Researcher: The target is a group II intron maturase-specific domain-containing protein from Actinomycetes, possibly just one domain of it: MPRHTTLTLEDIARQANPVLRGWLAYFTVFYPSVVIPLCRRVDRILMHWARNKYKRLKCSNRRAYKWLQRVRESAPKLFAHWALRY

The starting design is a 93-residue minibinder: DEEEERARRREKKRRLFRDLREEIEEIYKKLKKKLKKSGDKKAFKPLEKAFKHFAKFLKTFKNLWDNFDDDDDDDDDDRRRRRRFFDFFDDDD

Structure prediction before any mutation:
């Protein structure tokens, strides 16, 4: 029987970072004006994932965003796109 | 009760990725139209490649989320022959 396992933010980052590094390198060179908005969209989907995962975040976008910002501040190298300033 | 909550979460995830896919398509179309007007045709291939990478990120994230959430085994994702946004970009090879 397969066991249900929990997806953590570190698991997402480990799998996503090679792809994020690829498109960040491309967008930064060719389309710098859209890079920050796309990074914010990545953060938005991470926020929705976190709201789905954690009951205390479920009811509030603001609370989930603050949680994600605290994660970014404590582990700024966790996601490749957090190397950009925004 | 739990099954209803799982169905609500599954539907929210479906809508999230659908809405994101539509937003990305709109951004791509607007940038492509802007490049056509400017006559910068050598930027078309880099633009397409950048959006292929972003689509690949979304597919990777959705697959990770699906693999760790039993509620993600719905049949709506199997209608890929009707909606081929991610496959369309992959087929340009």
């Amino acid at each position: 029987m397969p066991r249900h396992t929990t997806l953590t933010l570190e698991d997402i980052a480990r799998q996503a970072n090679p792809v994020l590094r690829g498109w960040l390198a491309y967008f930064t060179v060719f389309y710098p004006s859209v890079v920050i908005p796309l990074c914010r969209r990545v953060d938005r989907i991470l926020m929705h994932w976190a709201r789905n995962k954690y009951k205390r975040l479920k009811c509030s976008n603001r609370r989930a965003y603050k949680w994600l910002q605290r994660v970014r501040e404590s582990a700024p190298k966790l996601f490749a796109h957090w190397a950009l300033r925004y | 009760d739990e099954e209803e909550e799982r169905a609500r979460r599954r539907e929210k995830k479906r809508r999230l990725f659908r809405d994101l896919r539509e937003e990305i398509e709109e951004i791509y179309k607007k940038l492509k139209k802007k490049l056509k007007k400017s006559g910068d045709k050598k930027a078309f291939k880099p633009l397409e490649k950048a959006f292929k990478h972003f689509a690949k990120f979304l597919k990777t994230f959705k697959n990770l989320w699906d693999n760790f959430d039993d509620d993600d085994d719905d049949d709506d994702d199997d209608r890929r022959r009707r909606r081929r946004f991610f496959d369309f970009f992959d087929d340009d090879d």

Where does it sit?

Modeller: Its first two helices lie along a mostly helical face of the target. That face has an aromatic patch (Trp23, Tyr26, Phe27, Tyr31), a nonpolar middle (Ala16, Val19, Leu20, Val42, Ile45) and a far end around Leu7, His48, Trp49 and Asn52. Every structure and binding outcome here is computed, not measured.

Researcher: The first step changes the binder by Glu5Gln/Glu23Ala/Phe57Leu. Good or bad for binding?

Modeller: Neither, in the prediction, so the starting design remains the current lead. In helix 2, Leu57 keeps the phenylalanine's contacts with target Ala16, Val19 and Leu20 but misses Val42. In helix 1, Ala23 gives up a salt bridge to target Arg41. Contacts gained as the binder resettles may compensate.

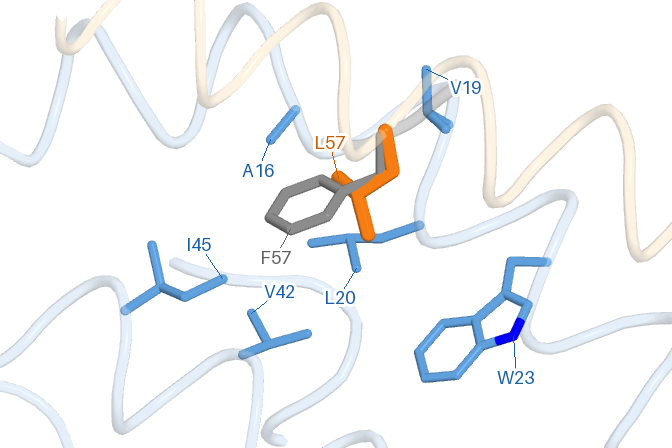
Phe57Leu near target Ala16, Val19, Leu20 and Val42, with the old side chain gray, the new one orange and target residues blue. Only one of the repeated predictions is pictured each time, with dashes for its possible hydrogen bonds; the text goes by what most predictions agree on, which may be fewer bonds.

Researcher: Is Leu31Ala/Leu47Lys/Phe54Tyr/Asp70Glu an improvement or a regression?

Modeller: A predicted regression, with no reliable placement of the binder. Ala31 shortens a side chain that met target Val34, Lys47 brings charge to a contact with target Tyr31, and Tyr54 adds a hydroxyl among target Trp23, Leu38 and Val42. Any of these could spoil nonpolar packing.

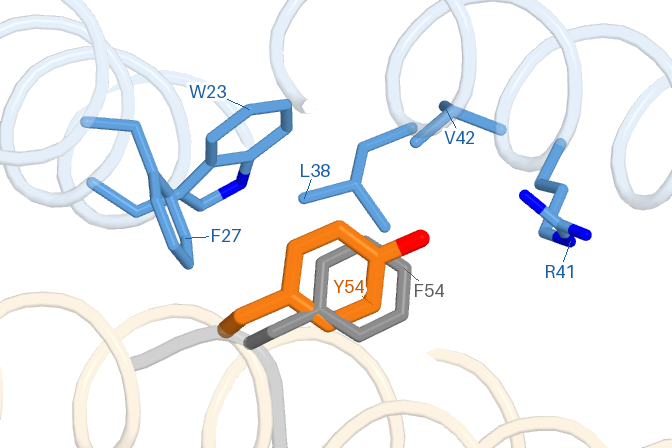
Phe54Tyr beside target Trp23, Leu38 and Val42.

Researcher: Does binding rise after Leu31Gly/Leu47Phe/Ala50Pro?

Modeller: No, it is predicted to fall, and the complex is uncertain. Glycine and proline both tend to destabilize helices, and Pro50 lands mid-helix where alanine touched target Phe27. The helices themselves may suffer.

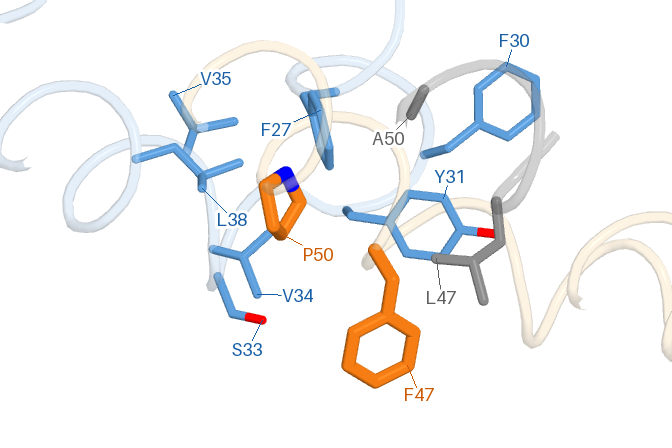
Leu47Phe and Ala50Pro, laid onto the earlier pose, near target Phe27 and Tyr31.

Researcher: Up, down or flat for Leu47Ile/Ala50Val/Phe68Gln?

Modeller: Up, as modelled, and this becomes the current lead. Ile47 keeps target Tyr31 and adds Phe27, while Val50 keeps target Phe27 and adds Trp23. These compact, branched side chains seem to suit the aromatic patch. Gln68 leaves target Thr5 and Thr6, stays against Leu7 and hydrogen-bonds to Trp49. The credit can't be divided.

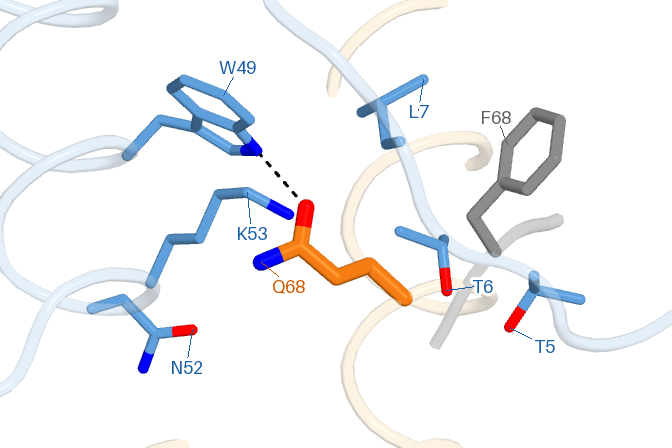
Phe68Gln near target Thr6, Leu7 and Trp49.

Researcher: Does Arg9Val/Val50Leu/Phe54Met make the binder stick better?

Modeller: No, predicted binding is far worse, without a dependable binding mode. Removing Arg9 from beside target Lys58 should ease repulsion, so I suspect the other two. Leu50 may crowd target Trp23 and Phe27, and Met54 replaces a rigid ring against target Trp23 and Val42 with a flexible chain.

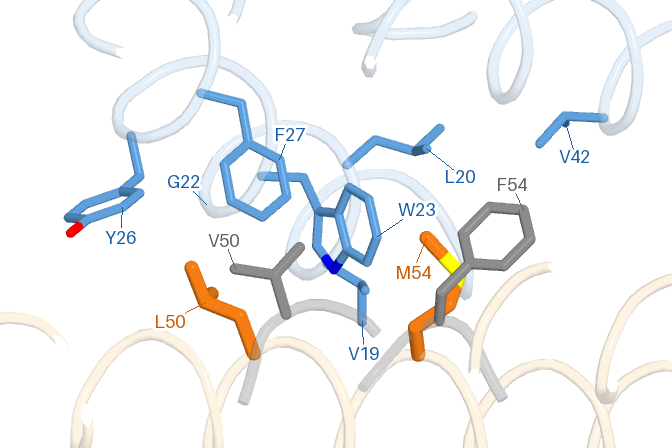
Val50Leu and Phe54Met near target Trp23, Phe27 and Val42.

Researcher: Is Ala43Leu/Asp69Pro good or bad?

Modeller: Bad, by the prediction. Although larger, Leu43 only grazes target Tyr31, which alanine rested against, and binder Leu35 loses that ring too. Pro69 drops a faint contact with target Asn52 and may distort helix 2.

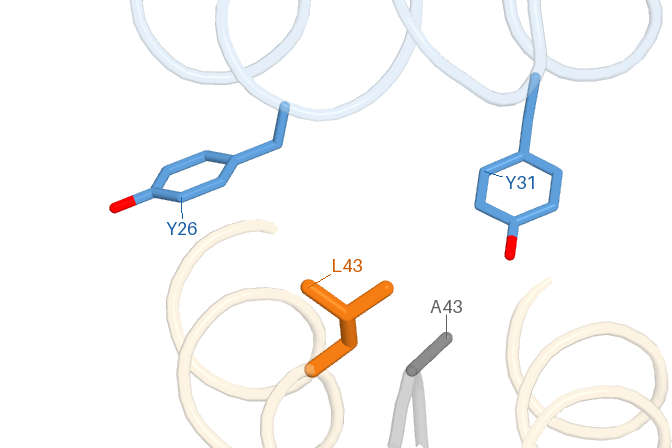
Ala43Leu beside target Tyr26 and Tyr31.

Researcher: Does Phe61Val/Trp65Met improve on the current lead?

Modeller: It is a large predicted regression, and the binder's position is unresolved. Phe61 sat among target Ile12, Ile45, Leu46 and Trp49, while Trp65 covered target Ile45, His48, Trp49 and Asn52. Shrinking both probably leaves that surface underfilled.

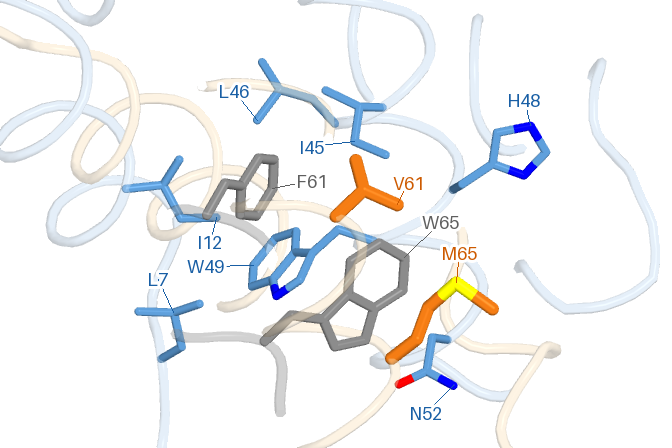
Trp65Met and Phe61Val, laid onto the earlier pose, near target Ile45, His48 and Trp49.

Researcher: Does binding rise with Ile47Leu/Val50Ser/Phe61Leu/Phe88Glu?

Modeller: No, modelled binding falls. Leu61 keeps only target Ile45, and Leu47 leaves target Phe27 and Tyr31 to brush Tyr26. Ser50 trades target Trp23 for Tyr26, and Glu88, in the binder's tail, loses target Trp67. Nonpolar contact thins in several places at once.

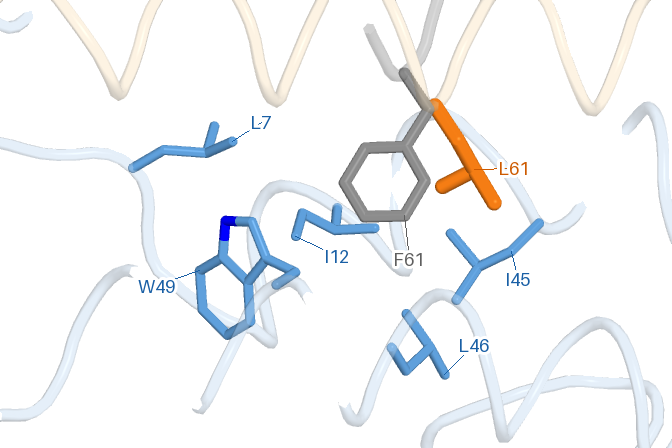
Phe61Leu near target Ile12, Ile45, Leu46 and Trp49.

Researcher: Which way does His53Met/Phe57Met/Arg83Glu/Phe88Ile move binding?

Modeller: Sharply down in the prediction, with no trustworthy arrangement. Phe57 lay against target Ala16 and Val19, Phe88 met target Trp67, and the other two contributed little contact. Losing both rings may matter, but leucine was tolerated at 57, so the cause is unclear.

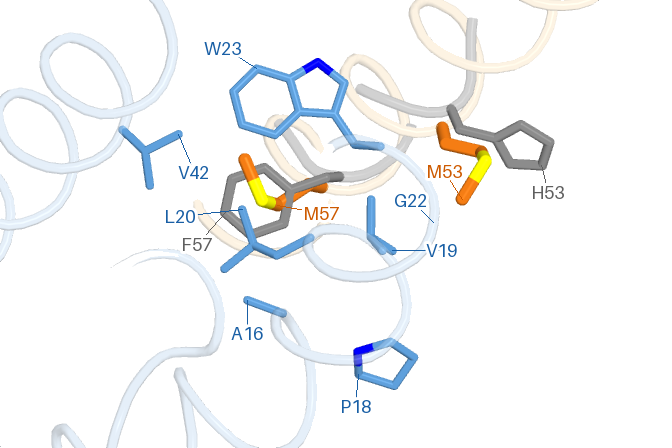
Phe57Met and His53Met near target Ala16, Val19 and Trp23.

Researcher: Would Asp72Gln/Asp87Gln help it stick?

Modeller: Yes, predicted binding improves, giving a new current lead. Just past helix 2, Gln72 hydrogen-bonds to target Thr6, where aspartate had no steady partner, perhaps through its longer reach. Gln87 makes no lasting contact. The binder also adjusts, bringing Val50 against target Tyr26, Asp75 against target Tyr54 and Phe85 against target Leu9.

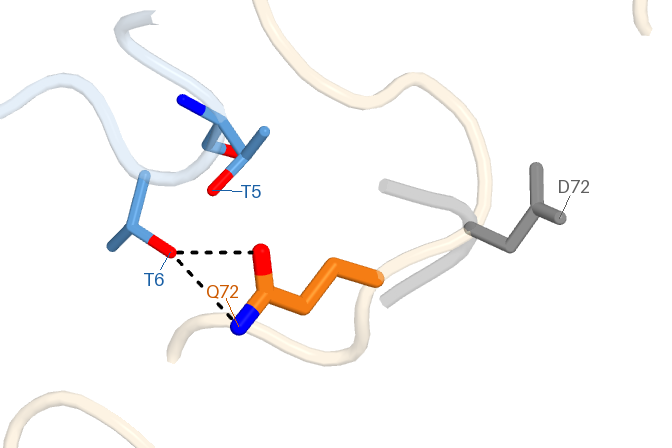
Asp72Gln beside target Thr5 and Thr6.

Researcher: Good or bad: Leu31His/Phe61Leu/Trp65Tyr?

Modeller: Very bad, as computed, and no convincing complex forms. His31 replaces the leucine against target Val34, while the other two reduce the bulk around target Trp49. That resembles the earlier shrinking of 61 and 65, though the histidine's share can't be separated.

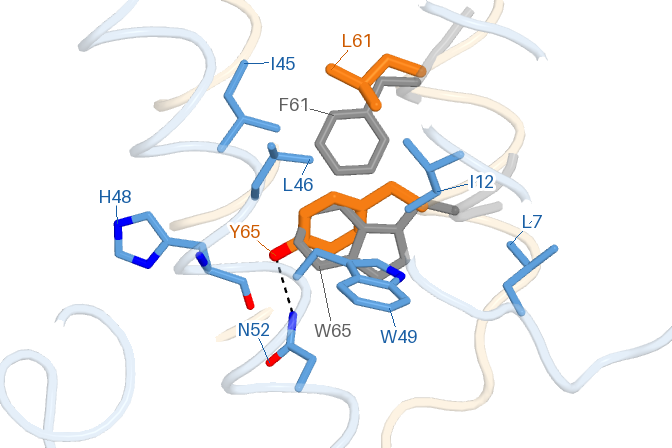
Trp65Tyr and Phe61Leu near target Ile45, His48 and Trp49.

Researcher: Improvement or regression with Phe17His/Leu64His?

Modeller: A severe predicted regression, with the docking in doubt. Phe17 rested on target Ile45, and Leu64 on target Leu7 and Gln15. Histidine is more polar than either and is probably costly to bury against those aliphatic side chains.

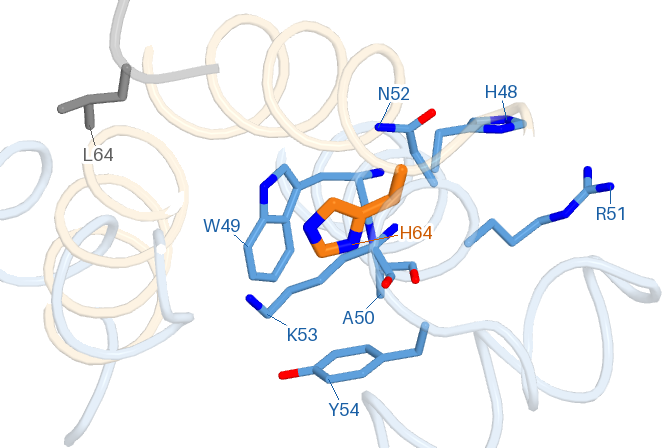
Leu64His, laid onto the earlier pose, with target His48, Trp49 and Asn52.

Researcher: Does Leu16Asp/Phe61Tyr/Asn67Leu/Arg84Lys raise binding?

Modeller: No, it drops steeply in the model, which can't place the binder reliably. Asp16 puts charge where leucine covered target Ile45 and His48, and Tyr61 brings a hydroxyl into a nonpolar pocket. Both are likelier causes than 67 and 84, which had little target contact.

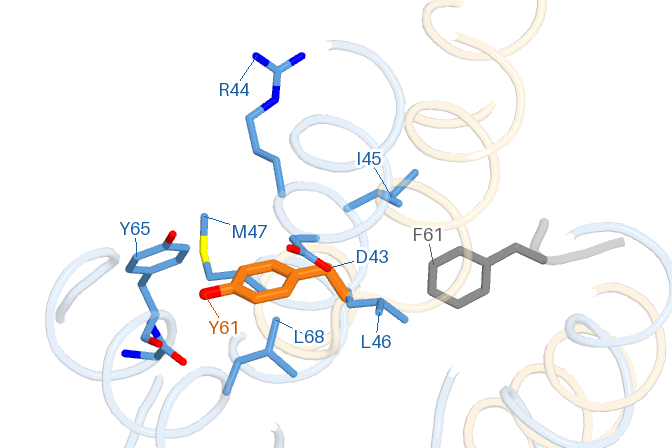
Phe61Tyr, laid onto the earlier pose, near target Ile45 and Leu46.

Researcher: Up, down or flat after Ile47Leu/Lys49Arg/Trp65Tyr/Phe89Asp?

Modeller: Down, by prediction. Tyr65 hydrogen-bonds to target His48 and Asn52, but Leu47 again leaves target Phe27 and Tyr31, and Arg49 loses lysine's hydrogen bond to target Tyr26. Asp89 abandons the phenylalanine's seat among target Tyr54, Arg56, Leu57 and Trp67. The new bonds apparently don't repay those losses.

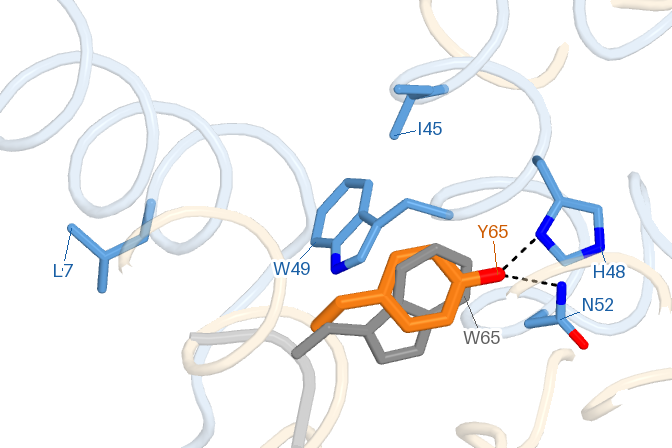
Trp65Tyr beside target His48, Trp49 and Asn52.

Researcher: Does the binder hold better with Phe54His/Thr60Met/Asp73Ile/Asp92Ile?

Modeller: No, it is expected to hold less well. Met60 gains packing with target Gln15 and Ala16, but His54 loses target Val42. Ile73 meets target Lys53, and Ile92 meets target Arg63, Lys66 and Trp67, at the price of salt bridges to target Lys55 and Arg63. Those basic residues may prefer acidic partners.

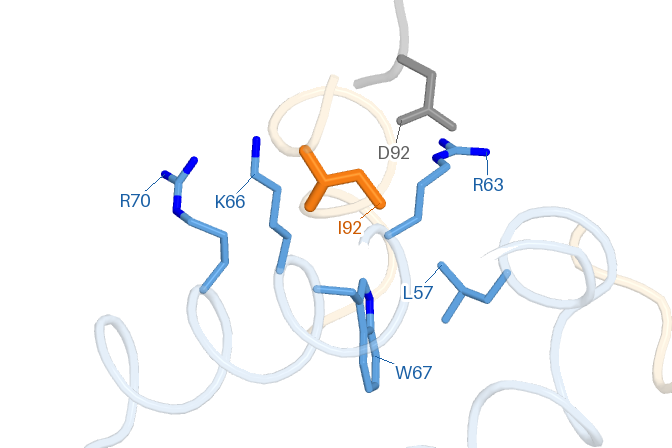
Asp92Ile, with the old binder laid onto the new pose, near target Arg63, Lys66 and Trp67.

Researcher: Is Ile24Val/Leu31His/Ala43Arg/His53Asn good or bad for binding?

Modeller: Good, in the prediction, and it becomes the current lead. His31 leaves target Val34 to nestle among Tyr26, Phe27, Phe30 and Tyr31, hydrogen-bonding to Tyr26. A polar ring plausibly suits these aromatics, so the earlier loss with His31 may have come from its companions. Arg43 moves from target Tyr31 to Tyr26 and Phe30. Val24 switches from target Arg41 to Trp23, which Asn53 vacates. None of the four is isolated.

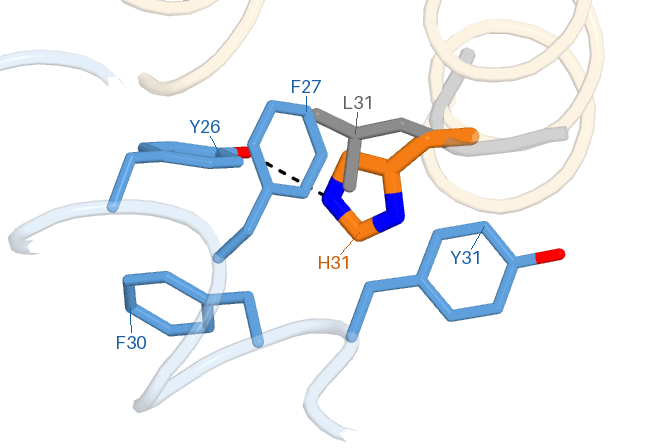
Leu31His, with the old binder laid onto the new pose, among target Tyr26, Phe27, Phe30 and Tyr31.

Researcher: How does Val50Ser/Leu64His/Trp65Tyr compare?

Modeller: It is a major computed regression, with no credible placement. All three make helix 2 more polar, at its contacts with target Trp23, Leu7 and Trp49 respectively, which probably weakens packing along its length.

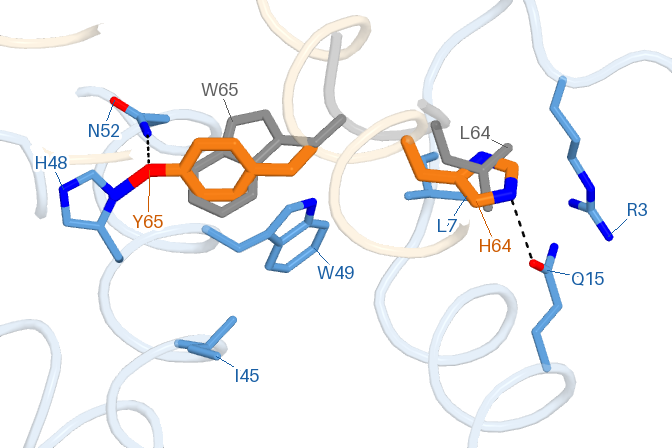
Trp65Tyr and Leu64His near target Leu7, His48 and Trp49.

Researcher: Does binding rise after Trp65Tyr/Phe89Asp/Asp90Glu?

Modeller: No, predicted binding falls a long way. Tyr65 again hydrogen-bonds to target His48 and Asn52. Asp89 forms a salt bridge with target Arg56 but forfeits the ring's packing, and Glu90 loses the salt bridge to target Arg70. As the binder moves, its Ile47 also loses target Phe27. Polar bonds again seem a poor trade for large rings.

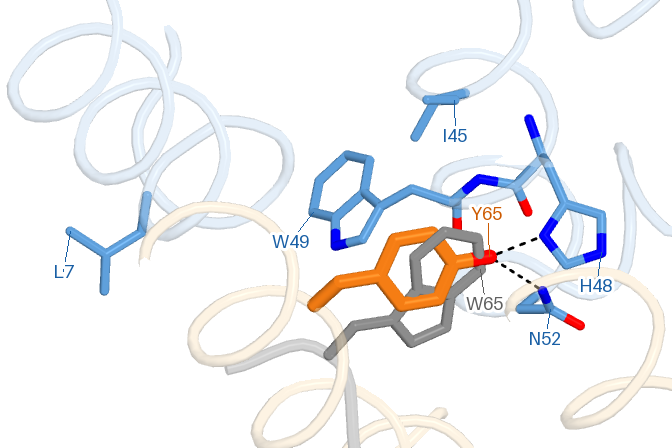
Trp65Tyr near target Ile45, His48, Trp49 and Asn52.

Researcher: Up, down or flat for Lys12Arg/Phe17His/Leu64His?

Modeller: Far down, as modelled, and the complex is uncertain. Arg12 keeps a positive charge where lysine sat near target Arg44 and His48. The two histidines, replacing contacts with target Ile45 and Leu7, already accompanied a large drop on their own, so they probably explain this one.

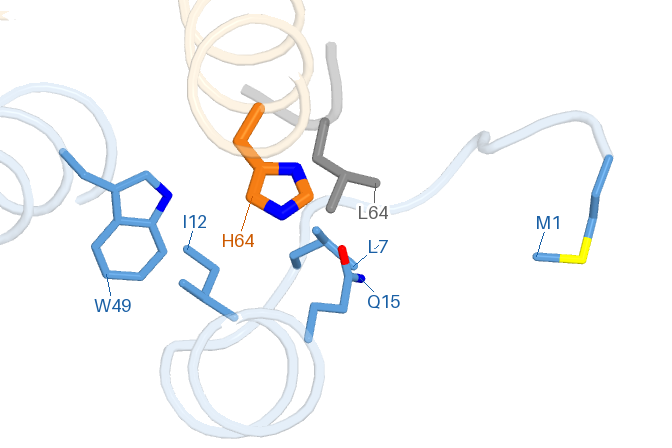
Leu64His near target Leu7, Ile12 and Gln15.

Researcher: Which design comes out best overall?

Modeller: The one combining Leu47Ile/Ala50Val/Phe68Gln, Asp72Gln/Asp87Gln and Ile24Val/Leu31His/Ala43Arg/His53Asn. It is predicted to bind far better than the start, with a confidently modelled interface.

Its sequence is: DEEEERARRREKKRRLFRDLREEVEEIYKKHKKKLKKSGDKKRFKPIEKVFKNFAKFLKTFKNLWDNQDDDQDDDDDDRRRRRRFFQFFDDDD

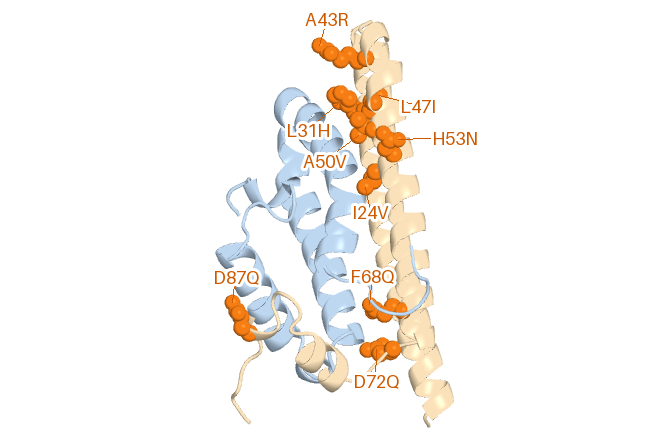
The final complex, with the target pale blue, the binder pale orange and side chains that differ from the start as orange spheres.

Researcher: So what does this target want from a binder?

Modeller: The predictions favor a nonpolar core: binder Phe54 against target Trp23 and Leu38, Phe61 among target Ile12, Ile45, Leu46 and Trp49, and Trp65 across target His48, Trp49 and Asn52. Binder Leu16, Phe17 and Leu64 support it, and 57 appears to accept leucine as well as phenylalanine.

At the aromatic patch, they favor branched Ile47 and Val50, with His31 and Arg43 alongside. At the far end, binder Gln68 and Gln72 offer hydrogen bonding. In the tail, they favor Phe89 against target Trp67, with aspartates facing the target's arginines.

They disfavor shrinking the core rings at 54, 61 and 65, adding polarity to the core, putting proline in helix 2 and trading the tail's phenylalanines for acids. Since the substitutions came in groups, each single-position preference remains an inference.